# Residue swaps in a nanobody facing a TRASH domain-containing protein

## The starting design

The target is a TRASH domain-containing protein from the PVC group of bacteria; the sequence shown may be one domain of it.

Target sequence: MKILQLTAFLALSGSLLFTSSCGEAVSAKPYPLDTCLVSGEKLGEMGAPVVINHEGQEIKFCCKSCLPDFKEDPAKYLKKLTEKKD

The binder is a nanobody, which usually meets its target through three loops, CDR1, CDR2 and CDR3. Residues are counted sequentially along each chain, not by an antibody numbering scheme.

Starting nanobody: QVKLEESGGGSVQAGGSLRLSCAASGHTSNVRSVGWFRQVPGKEREGVARILIKHGEPWYADSVRDRFTISQDNAKNTVYLQMNSLKLEDTAIYYCTLRLQPKEPGEPSPQVWGQGTQVTVSS

The predicted pose of the binder on its target:
Amino acid sequence: MKILQLTAFLALSGSLLFTSSCGEAVSAKPYPLDTCLVSGEKLGEMGAPVVINHEGQEIKFCCKSCLPDFKEDPAKYLKKLTEKKD
Amino acid sequence: QVKLEESGGGSVQAGGSLRLSCAASGHTSNVRSVGWFRQVPGKEREGVARILIKHGEPWYADSVRDRFTISQDNAKNTVYLQMNSLKLEDTAIYYCTLRLQPKEPGEPSPQVWGQGTQVTVSS
């Protein structure tokens, strides 16, 4: 009757939670550019990129200052992301 | 064409203050943002602060947060960088720069640079 402790090893298969953020996030399509979607500046020059999820699409900006412009007209910027490669 | 004129640089003792100005002239209706980079000779240029002209929202590098304030005067097409509590490490050539609205959404934003102004902080 002393073996009950071993079955409580519910593998916190939460080890799946350590999947690298380099991989696909849950349900979000990865951001395909290395520049700010709004300003066209290279990411990282103004500190860590700002990352949001917009309707299942990961979007990156060079800083928080670009977010309002995206929010005013998302479709204007999202056109760039509909370019297909293979 | 847009042109930038920087002013307000100079020498100051550590703990002192300076205010940089960046005046834009020419076709300024398409200016998206104005900011400052600085460069110490022998090092890479680094971003200092930036403001979006339309929204007035500032950004600051961690190294200058709480000491520097970026602001704009829409009536004069001028952006200011108030630099307080200056340190020896703030000694650099400060460049005003702006970004124009890209011709196509998502394309690289055209960038214009000022001539640079020296800021020297001494102990």

This design has no settled place on the target: its modelled position is too uncertain for any contact to be read. Structures and binding effects alike are plausible estimates from a structure prediction model, not laboratory results. Each round changes the running best, and its swaps are carried forward only if the result is predicted to bind better.

## First swaps across the three loops

Round 1 combines R32W in CDR1 with R50D and E57G in CDR2. Two positive side chains and one negative one disappear, though what they touched is unknown. Predicted binding is reduced, and the starting design remains the running best. The new residues have no readable contacts either, so the structure offers no explanation.

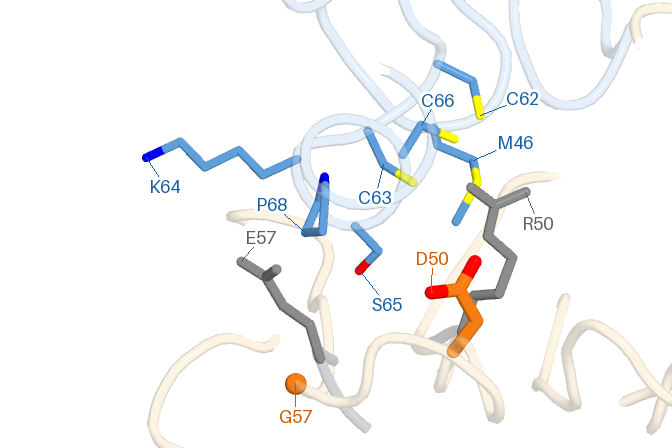
Close-up of R50D and E57G, with old side chains gray, new ones orange, and target residues M46, C62, C63, K64, S65, C66 and P68 blue. Each close-up shows one of several predicted models, with close polar atoms joined by dashes; the text counts only contacts that most of the models share.

Round 2 pairs L52F in CDR2 with G106L in CDR3. The first trades one hydrophobic side chain for a larger, aromatic one; the second adds a side chain where glycine has none. Predicted binding is unchanged, so neither swap is kept. The interface is still too uncertain to show what either residue does.

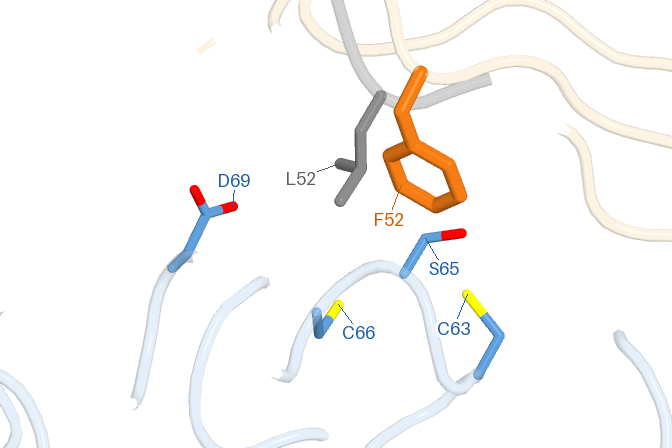
Close-up of L52F, with target residues C63, S65, C66 and D69.

Round 3 brings H55K in CDR2 and E107D in CDR3, again with no known contacts beforehand. The pair is predicted to improve binding and becomes the running best. Contacts can now be read: K55 forms a salt bridge with the target's D69, and D107 forms one with its K80. Pairing opposite charges probably helps, though the two contributions cannot be separated.

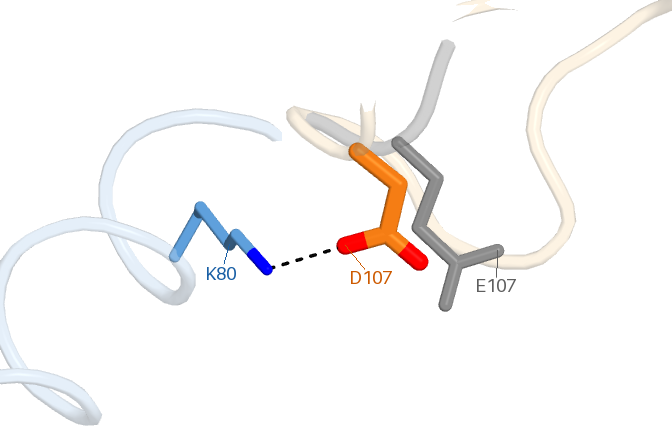
Close-up of E107D, with target residue K80.

## CDR2 and CDR3

Round 4 replaces three charged residues at once: R50Y and E57L in CDR2, and R99S in CDR3. In the running best, R50 rests against the target's M46, E57 only grazes S65, and R99 packs against E41 while forming a salt bridge with E45. The trio is expected to reduce affinity sharply, and the running best stands. None of the new residues can be placed with confidence. Losing the positive charge of R99 near two acidic residues is one likely cause, but the other swaps may share in it.

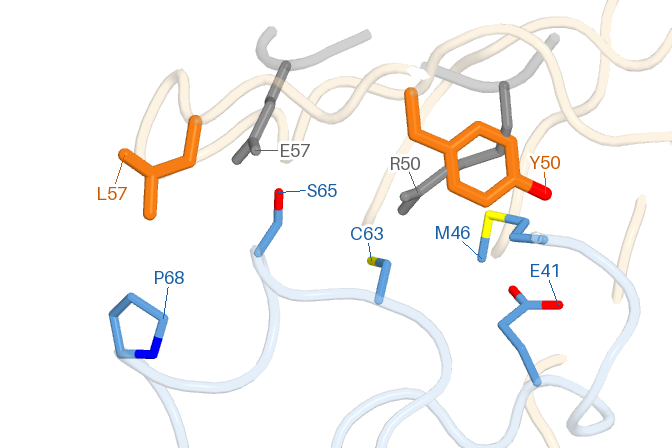
Close-up of R50Y and E57L, with target residues E41, M46, C63, S65 and P68.

Round 5 joins R50K and P58T in CDR2 with Q101R in CDR3. R50 lies against M46, while P58 and Q101 have no lasting contact. Predicted binding is improved, and all three swaps are carried forward. K50 stays against M46, gains a salt bridge with E41 and hydrogen-bonds to the backbone of C62. T58 and R101 still touch nothing steadily. Nearby, K55 now hydrogen-bonds to the backbone of S65, and E57 to the backbones of K64 and S65. Arginine and lysine are both positive, so the different size and shape of lysine may matter here, although the swaps were not separated.

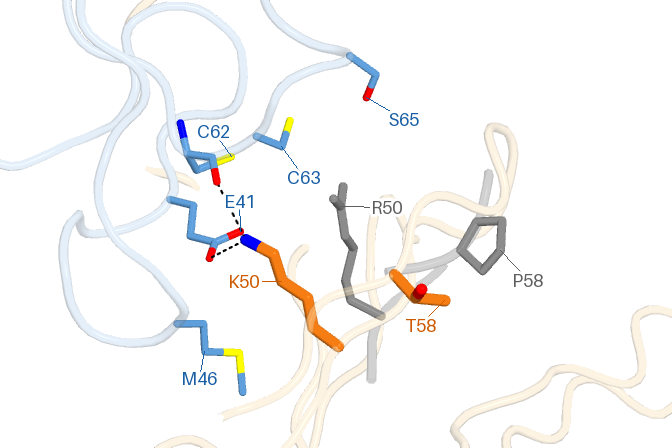
Close-up of R50K and P58T, with target residues E41, M46, C62, C63 and S65.

Round 6 turns to neighbors in CDR3, G106T and D107L. G106 lightly touches L33, L37, Y77 and K80 of the target, while D107 holds its salt bridge with K80. Together the swaps are predicted to impair binding severely, and the running best is kept. The new residues have no dependable contacts. Leucine cannot replace the negative charge facing K80, which probably contributes; any share due to G106T is unknown.

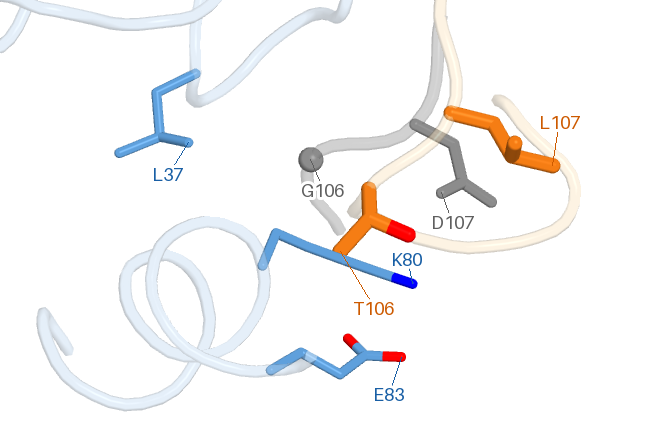
Close-up of G106T and D107L, laid onto the earlier design's pose, with target residues L37, K80 and E83.

Round 7 makes P105V and Q111Y, both in CDR3. P105 packs against K76 and Y77, whereas Q111 has no steady partner. This pair is expected to enhance affinity and becomes the running best. V105 keeps its old neighbors and reaches K80 as well; Y111 packs against E41 and hydrogen-bonds to the backbone of K42. Elsewhere, the framework residue R45 gains a salt bridge with E45, while R99 gains one with E41 and packs against M46. Tyrosine offers both a broad ring and a polar group, a plausible reason for the new contacts at 111.

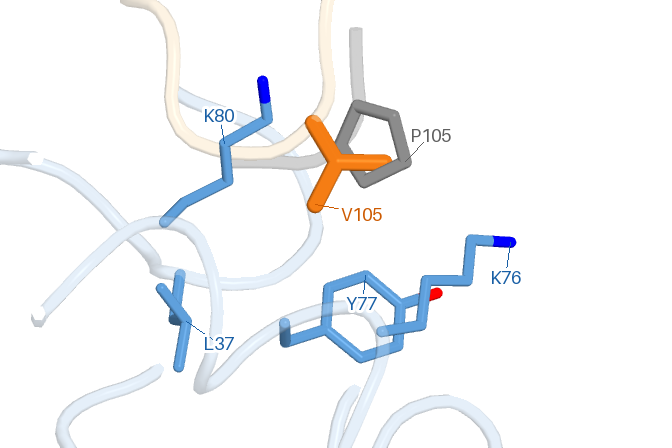
Close-up of P105V, with target residues L37, K76, Y77 and K80.

## CDR1 and CDR3

Round 8 puts acids at two CDR3 positions, S109D and Y111E. S109 packs against G40 and E41 and shares a backbone-to-backbone hydrogen bond with G40; Y111 has the E41 and K42 contacts just described. Predicted binding is greatly reduced, so neither swap is kept. The binder shifts: D109 moves to S39, and E111 has no steady contact. R32 leaves S39 for S65 and C66, S33 loses a hydrogen bond to E41, and K50 trades the backbone of C62 for that of M46. Two added negative charges near E41 probably cause repulsion.

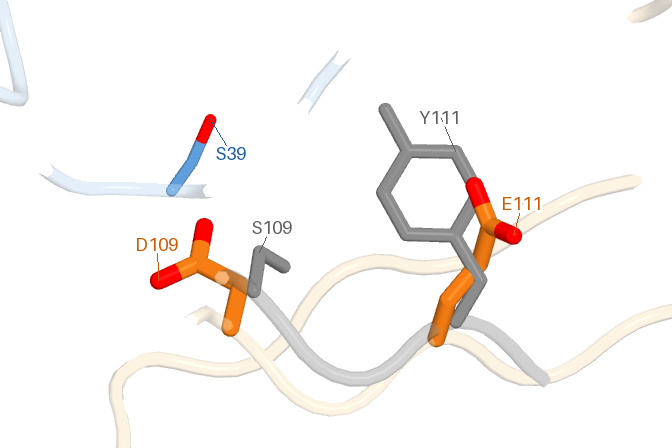
Close-up of S109D and Y111E, with the old binder laid onto the new pose and target residue S39.

Round 9 sets G35K in CDR1 beside D107H in CDR3. Both old residues have only slight contacts, G35 with M46 and D107 now with G40. Even so, the pair is predicted to impair binding severely, and the running best is unchanged. The pose shifts again. K35 brushes E45, and H107 brushes T35 and K84; K50 gains a salt bridge with E45 and L52 packs against E41, but R32 loses S39 and framework residue F37 loses E45 and M46. The bulk of lysine in place of glycine may disturb the fit, though D107H could also be responsible.

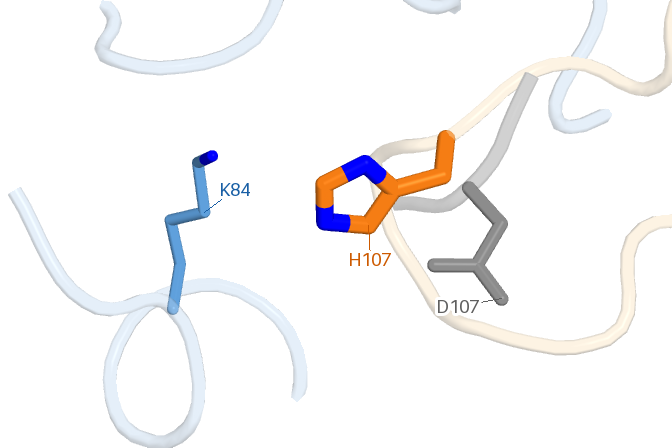
Close-up of D107H, with the old binder laid onto the new pose and target residue K84.

Round 10 alters three CDR3 residues: E104Y, V105I and D107E. E104 forms a salt bridge with K80, V105 packs against K76, Y77 and K80, and D107 barely meets G40. A large loss of affinity is predicted, and the running best stays. No new contact can be read with confidence. V105I and D107E preserve the general character of their side chains, so the lost charge at 104 is the likelier cause, but this is not isolated.

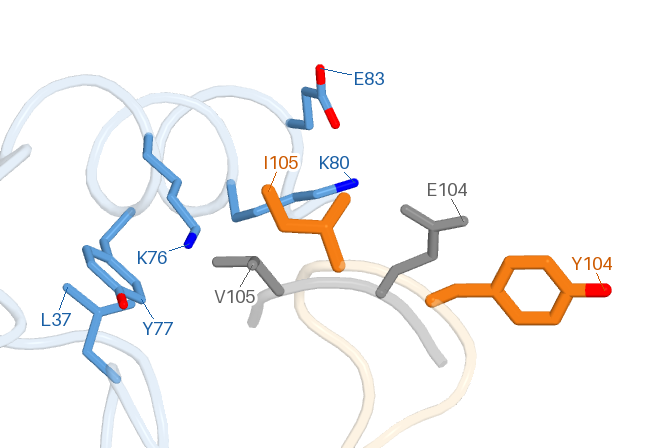
Close-up of V105I and E104Y, laid onto the earlier design's pose, with target residues L37, K76, Y77, K80 and E83.

Round 11 changes adjacent CDR1 residues, R32Y and S33N. R32 packs against S39 and forms a salt bridge with E41, to which S33 also hydrogen-bonds. Predicted binding is reduced by a wide margin, so both originals remain. Y32 hydrogen-bonds to Y77 instead, and N33 just reaches D69. R99 no longer packs against M46, nor S109 against E41. Tyrosine lacks the positive charge that suits E41, a probable part of the loss.

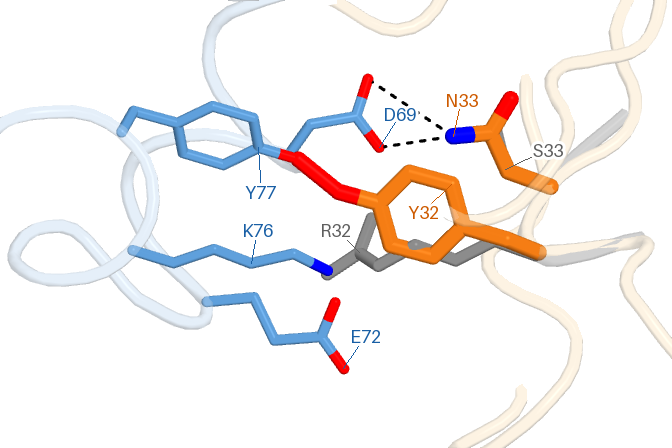
Close-up of R32Y and S33N, with the old binder laid onto the new pose and target residues D69, E72, K76 and Y77.

Round 12 introduces two large aromatic residues, G35Y in CDR1 and S109F in CDR3. G35 only grazes M46, while S109 holds its place beside G40 and E41. The pair is expected to reduce affinity greatly and is dropped. The new rings do find contacts: Y35 packs against E41 and M46 and hydrogen-bonds to E41, while F109 packs against V38 and S39, its backbone now bonded to S39. The backbone of G106 also gains a hydrogen bond to K80. But the pose shifts, costing R32 its packing on S39, S33 its hydrogen bond and K50 its salt bridge with E41. Added bulk probably displaces better-matched polar contacts.

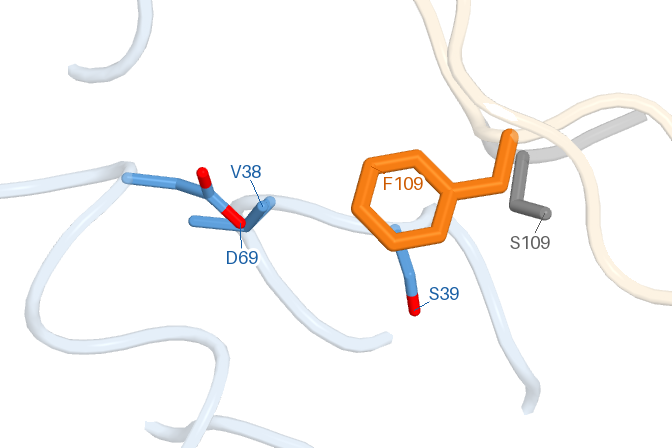
Close-up of S109F, with the old binder laid onto the new pose and target residues V38, S39 and D69.

## Charged and aromatic positions in all three loops

Round 13 removes a charge from each of two loops, with K55N in CDR2 and E104Q in CDR3. K55 forms a salt bridge with D69, packs against S65 and hydrogen-bonds to its backbone; E104 forms a salt bridge with K80. Predicted binding is much reduced, and the running best holds. Neither new residue has a reliable contact. Asparagine and glutamine are polar but uncharged, so the loss of both salt bridges is a reasonable explanation, with their separate weights unknown.

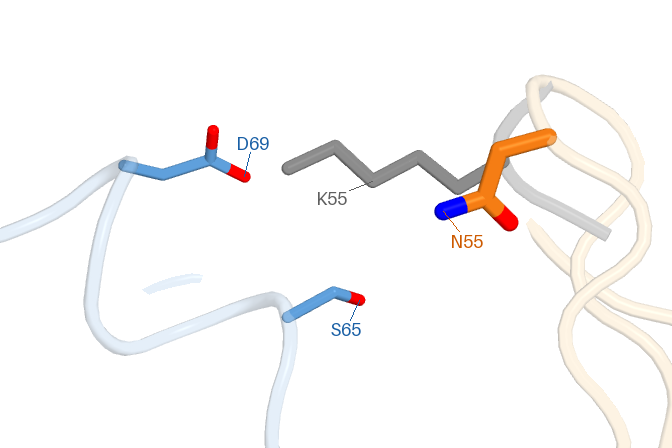
Close-up of K55N, laid onto the earlier design's pose, with target residues S65 and D69.

Round 14 makes three CDR3 swaps, R99K, D107T and Y111F. R99 packs against E41 and M46 and forms a salt bridge with E41; D107 barely touches G40; Y111 packs against E41 and hydrogen-bonds to the backbone of K42. The set is predicted to impair binding severely and is not adopted. Its contacts cannot be read. Phenylalanine keeps the ring but has no polar group for the K42 hydrogen bond, which may be one cause among three.

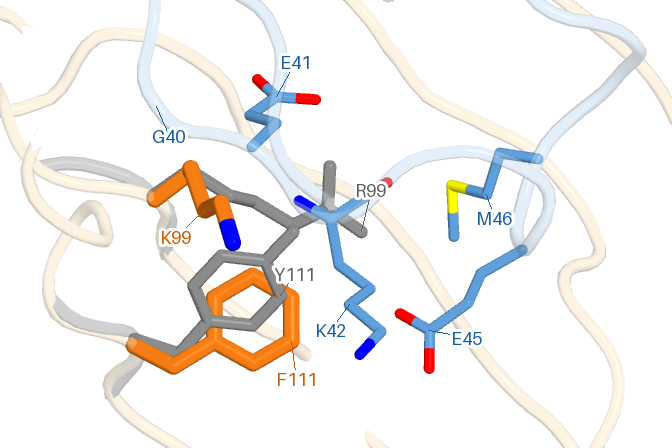
Close-up of R99K and Y111F, laid onto the earlier design's pose, with target residues G40, E41, K42, E45 and M46.

Round 15 pairs R99P with P108R, also in CDR3. P108 lies at the edge of the contact, lightly touching T35 and G40. Affinity is expected to fall far below that of the running best, which is retained. P99 still packs against E41 but cannot form a salt bridge. R108 gains one with D34 and packs against T35, yet lies close to the like-charged K42. K50 loses its bond to the backbone of C62, P102 its packing on S39, and S109 its packing on E41. The new charge pair apparently does not make up for the one lost at 99.

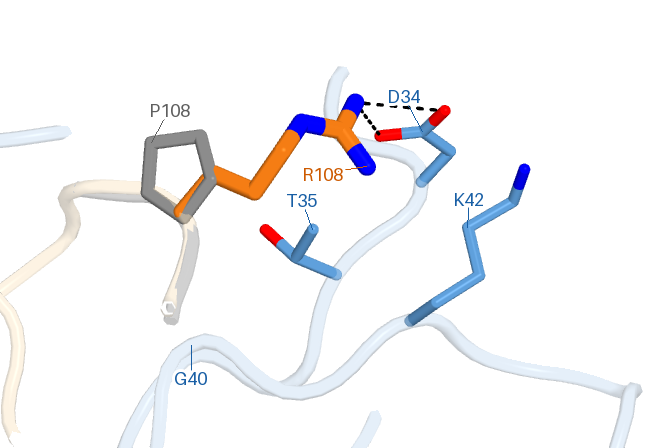
Close-up of P108R, with target residues D34, T35, G40 and K42.

Round 16 exchanges one acid for another at two positions: E57D in CDR2 and D107E in CDR3. E57 packs against K64 and hydrogen-bonds to S65 and to the backbones of K64 and S65, while D107 has only its faint touch on G40. Despite the unchanged charges, predicted binding is greatly reduced and the swaps are discarded. No new contact is clear. Aspartate is shorter than glutamate and may not reach the same partners, though D107E cannot be ruled out.

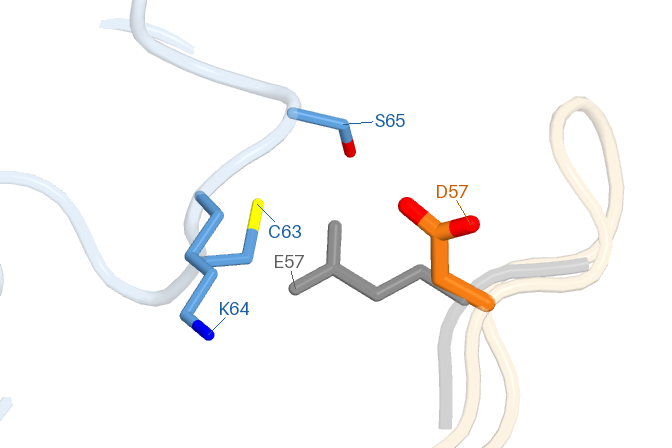
Close-up of E57D, laid onto the earlier design's pose, with target residues C63, K64 and S65.

Round 17 stays in CDR2 with E57M and W59F. E57 has the contacts just given, and W59 packs against M46 and G47. The pair is predicted to impair binding severely, leaving the running best in place. The binder takes up a different pose, in which M57 packs against D69 and F59 meets V38, S39, M46, C62, C63 and C66. Methionine has no charge and is a poor substitute for glutamate's hydrogen bonds, which may outweigh the wider contact of F59.

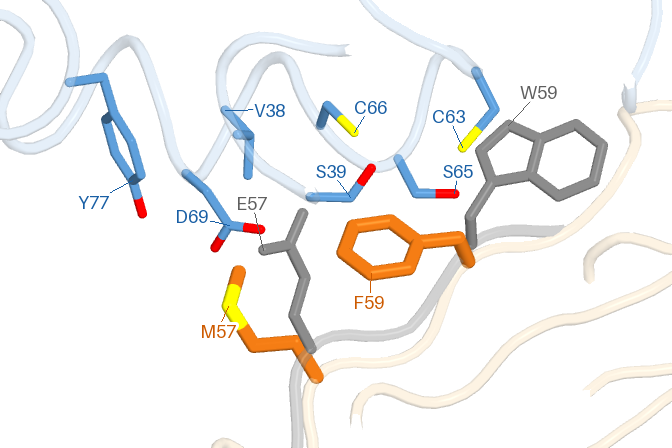
Close-up of W59F and E57M, with the old binder laid onto the new pose and target residues V38, S39, C63, S65, C66, D69 and Y77.

Round 18 combines S33Y in CDR1 with R99K in CDR3. Both old residues engage E41, S33 through a hydrogen bond and R99 through a salt bridge and packing. Predicted binding is again much reduced, and neither swap is kept. The new residues have no trustworthy contacts. Lysine preserves the charge at 99, so charge alone does not explain the result; the much larger side chain at 33 may be hard to fit.

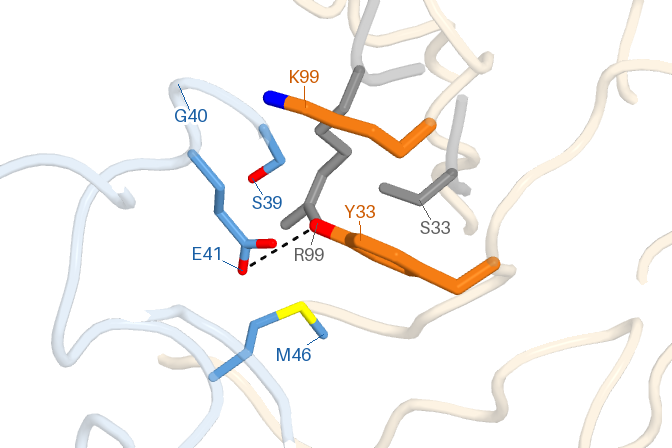
Close-up of R99K and S33Y, with target residues S39, G40, E41 and M46.

## The best design

The overall best is the design from round 7, which carries R50K, H55K, P58T, Q101R, P105V, E107D and Q111Y. It is predicted to bind far better than the starting design, with moderate confidence in its modelled interface.

Best nanobody: QVKLEESGGGSVQAGGSLRLSCAASGHTSNVRSVGWFRQVPGKEREGVAKILIKKGETWYADSVRDRFTISQDNAKNTVYLQMNSLKLEDTAIYYCTLRLRPKEVGDPSPYVWGQGTQVTVSS

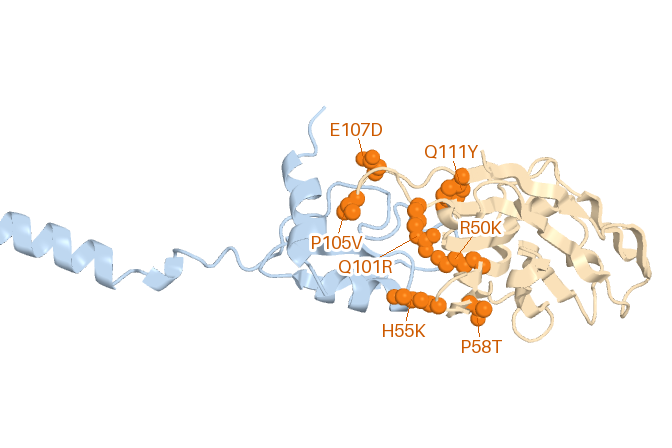
The whole final complex, with the target pale blue, the binder pale orange, and side chains that differ from the start shown as orange spheres.

## What this target wants from a binder

The predictions favor a binder that matches the target's charges. Around E41 and E45 they favor positive side chains: R32, K50 and R99 face E41, and R45 faces E45. At 50, lysine is preferred to arginine, while the aspartate and tyrosine versions both fare worse. At 99, arginine is favored; serine, proline and lysine all appear in weaker combinations. K55 suits D69, and E104 suits K80. E57 appears to need both its acidic group and its length to serve K64 and S65.

Between these charges, the predictions favor V105 against K76, Y77 and K80, W59 against M46 and G47, and Y111 beside E41 and K42. Small residues look best at 33, 35 and 109, where every larger replacement coincides with a large predicted loss.

The main things to avoid are negative charge near E41, neutral replacements at the salt-bridging positions, and bulk where the loops sit close. Most of these lessons come from swaps made together, so they remain provisional. D107 is the least certain: every replacement for it accompanies a loss, yet its final contact is slight. T58 and R101 arrive with an improvement but touch nothing steadily, so their value is unresolved.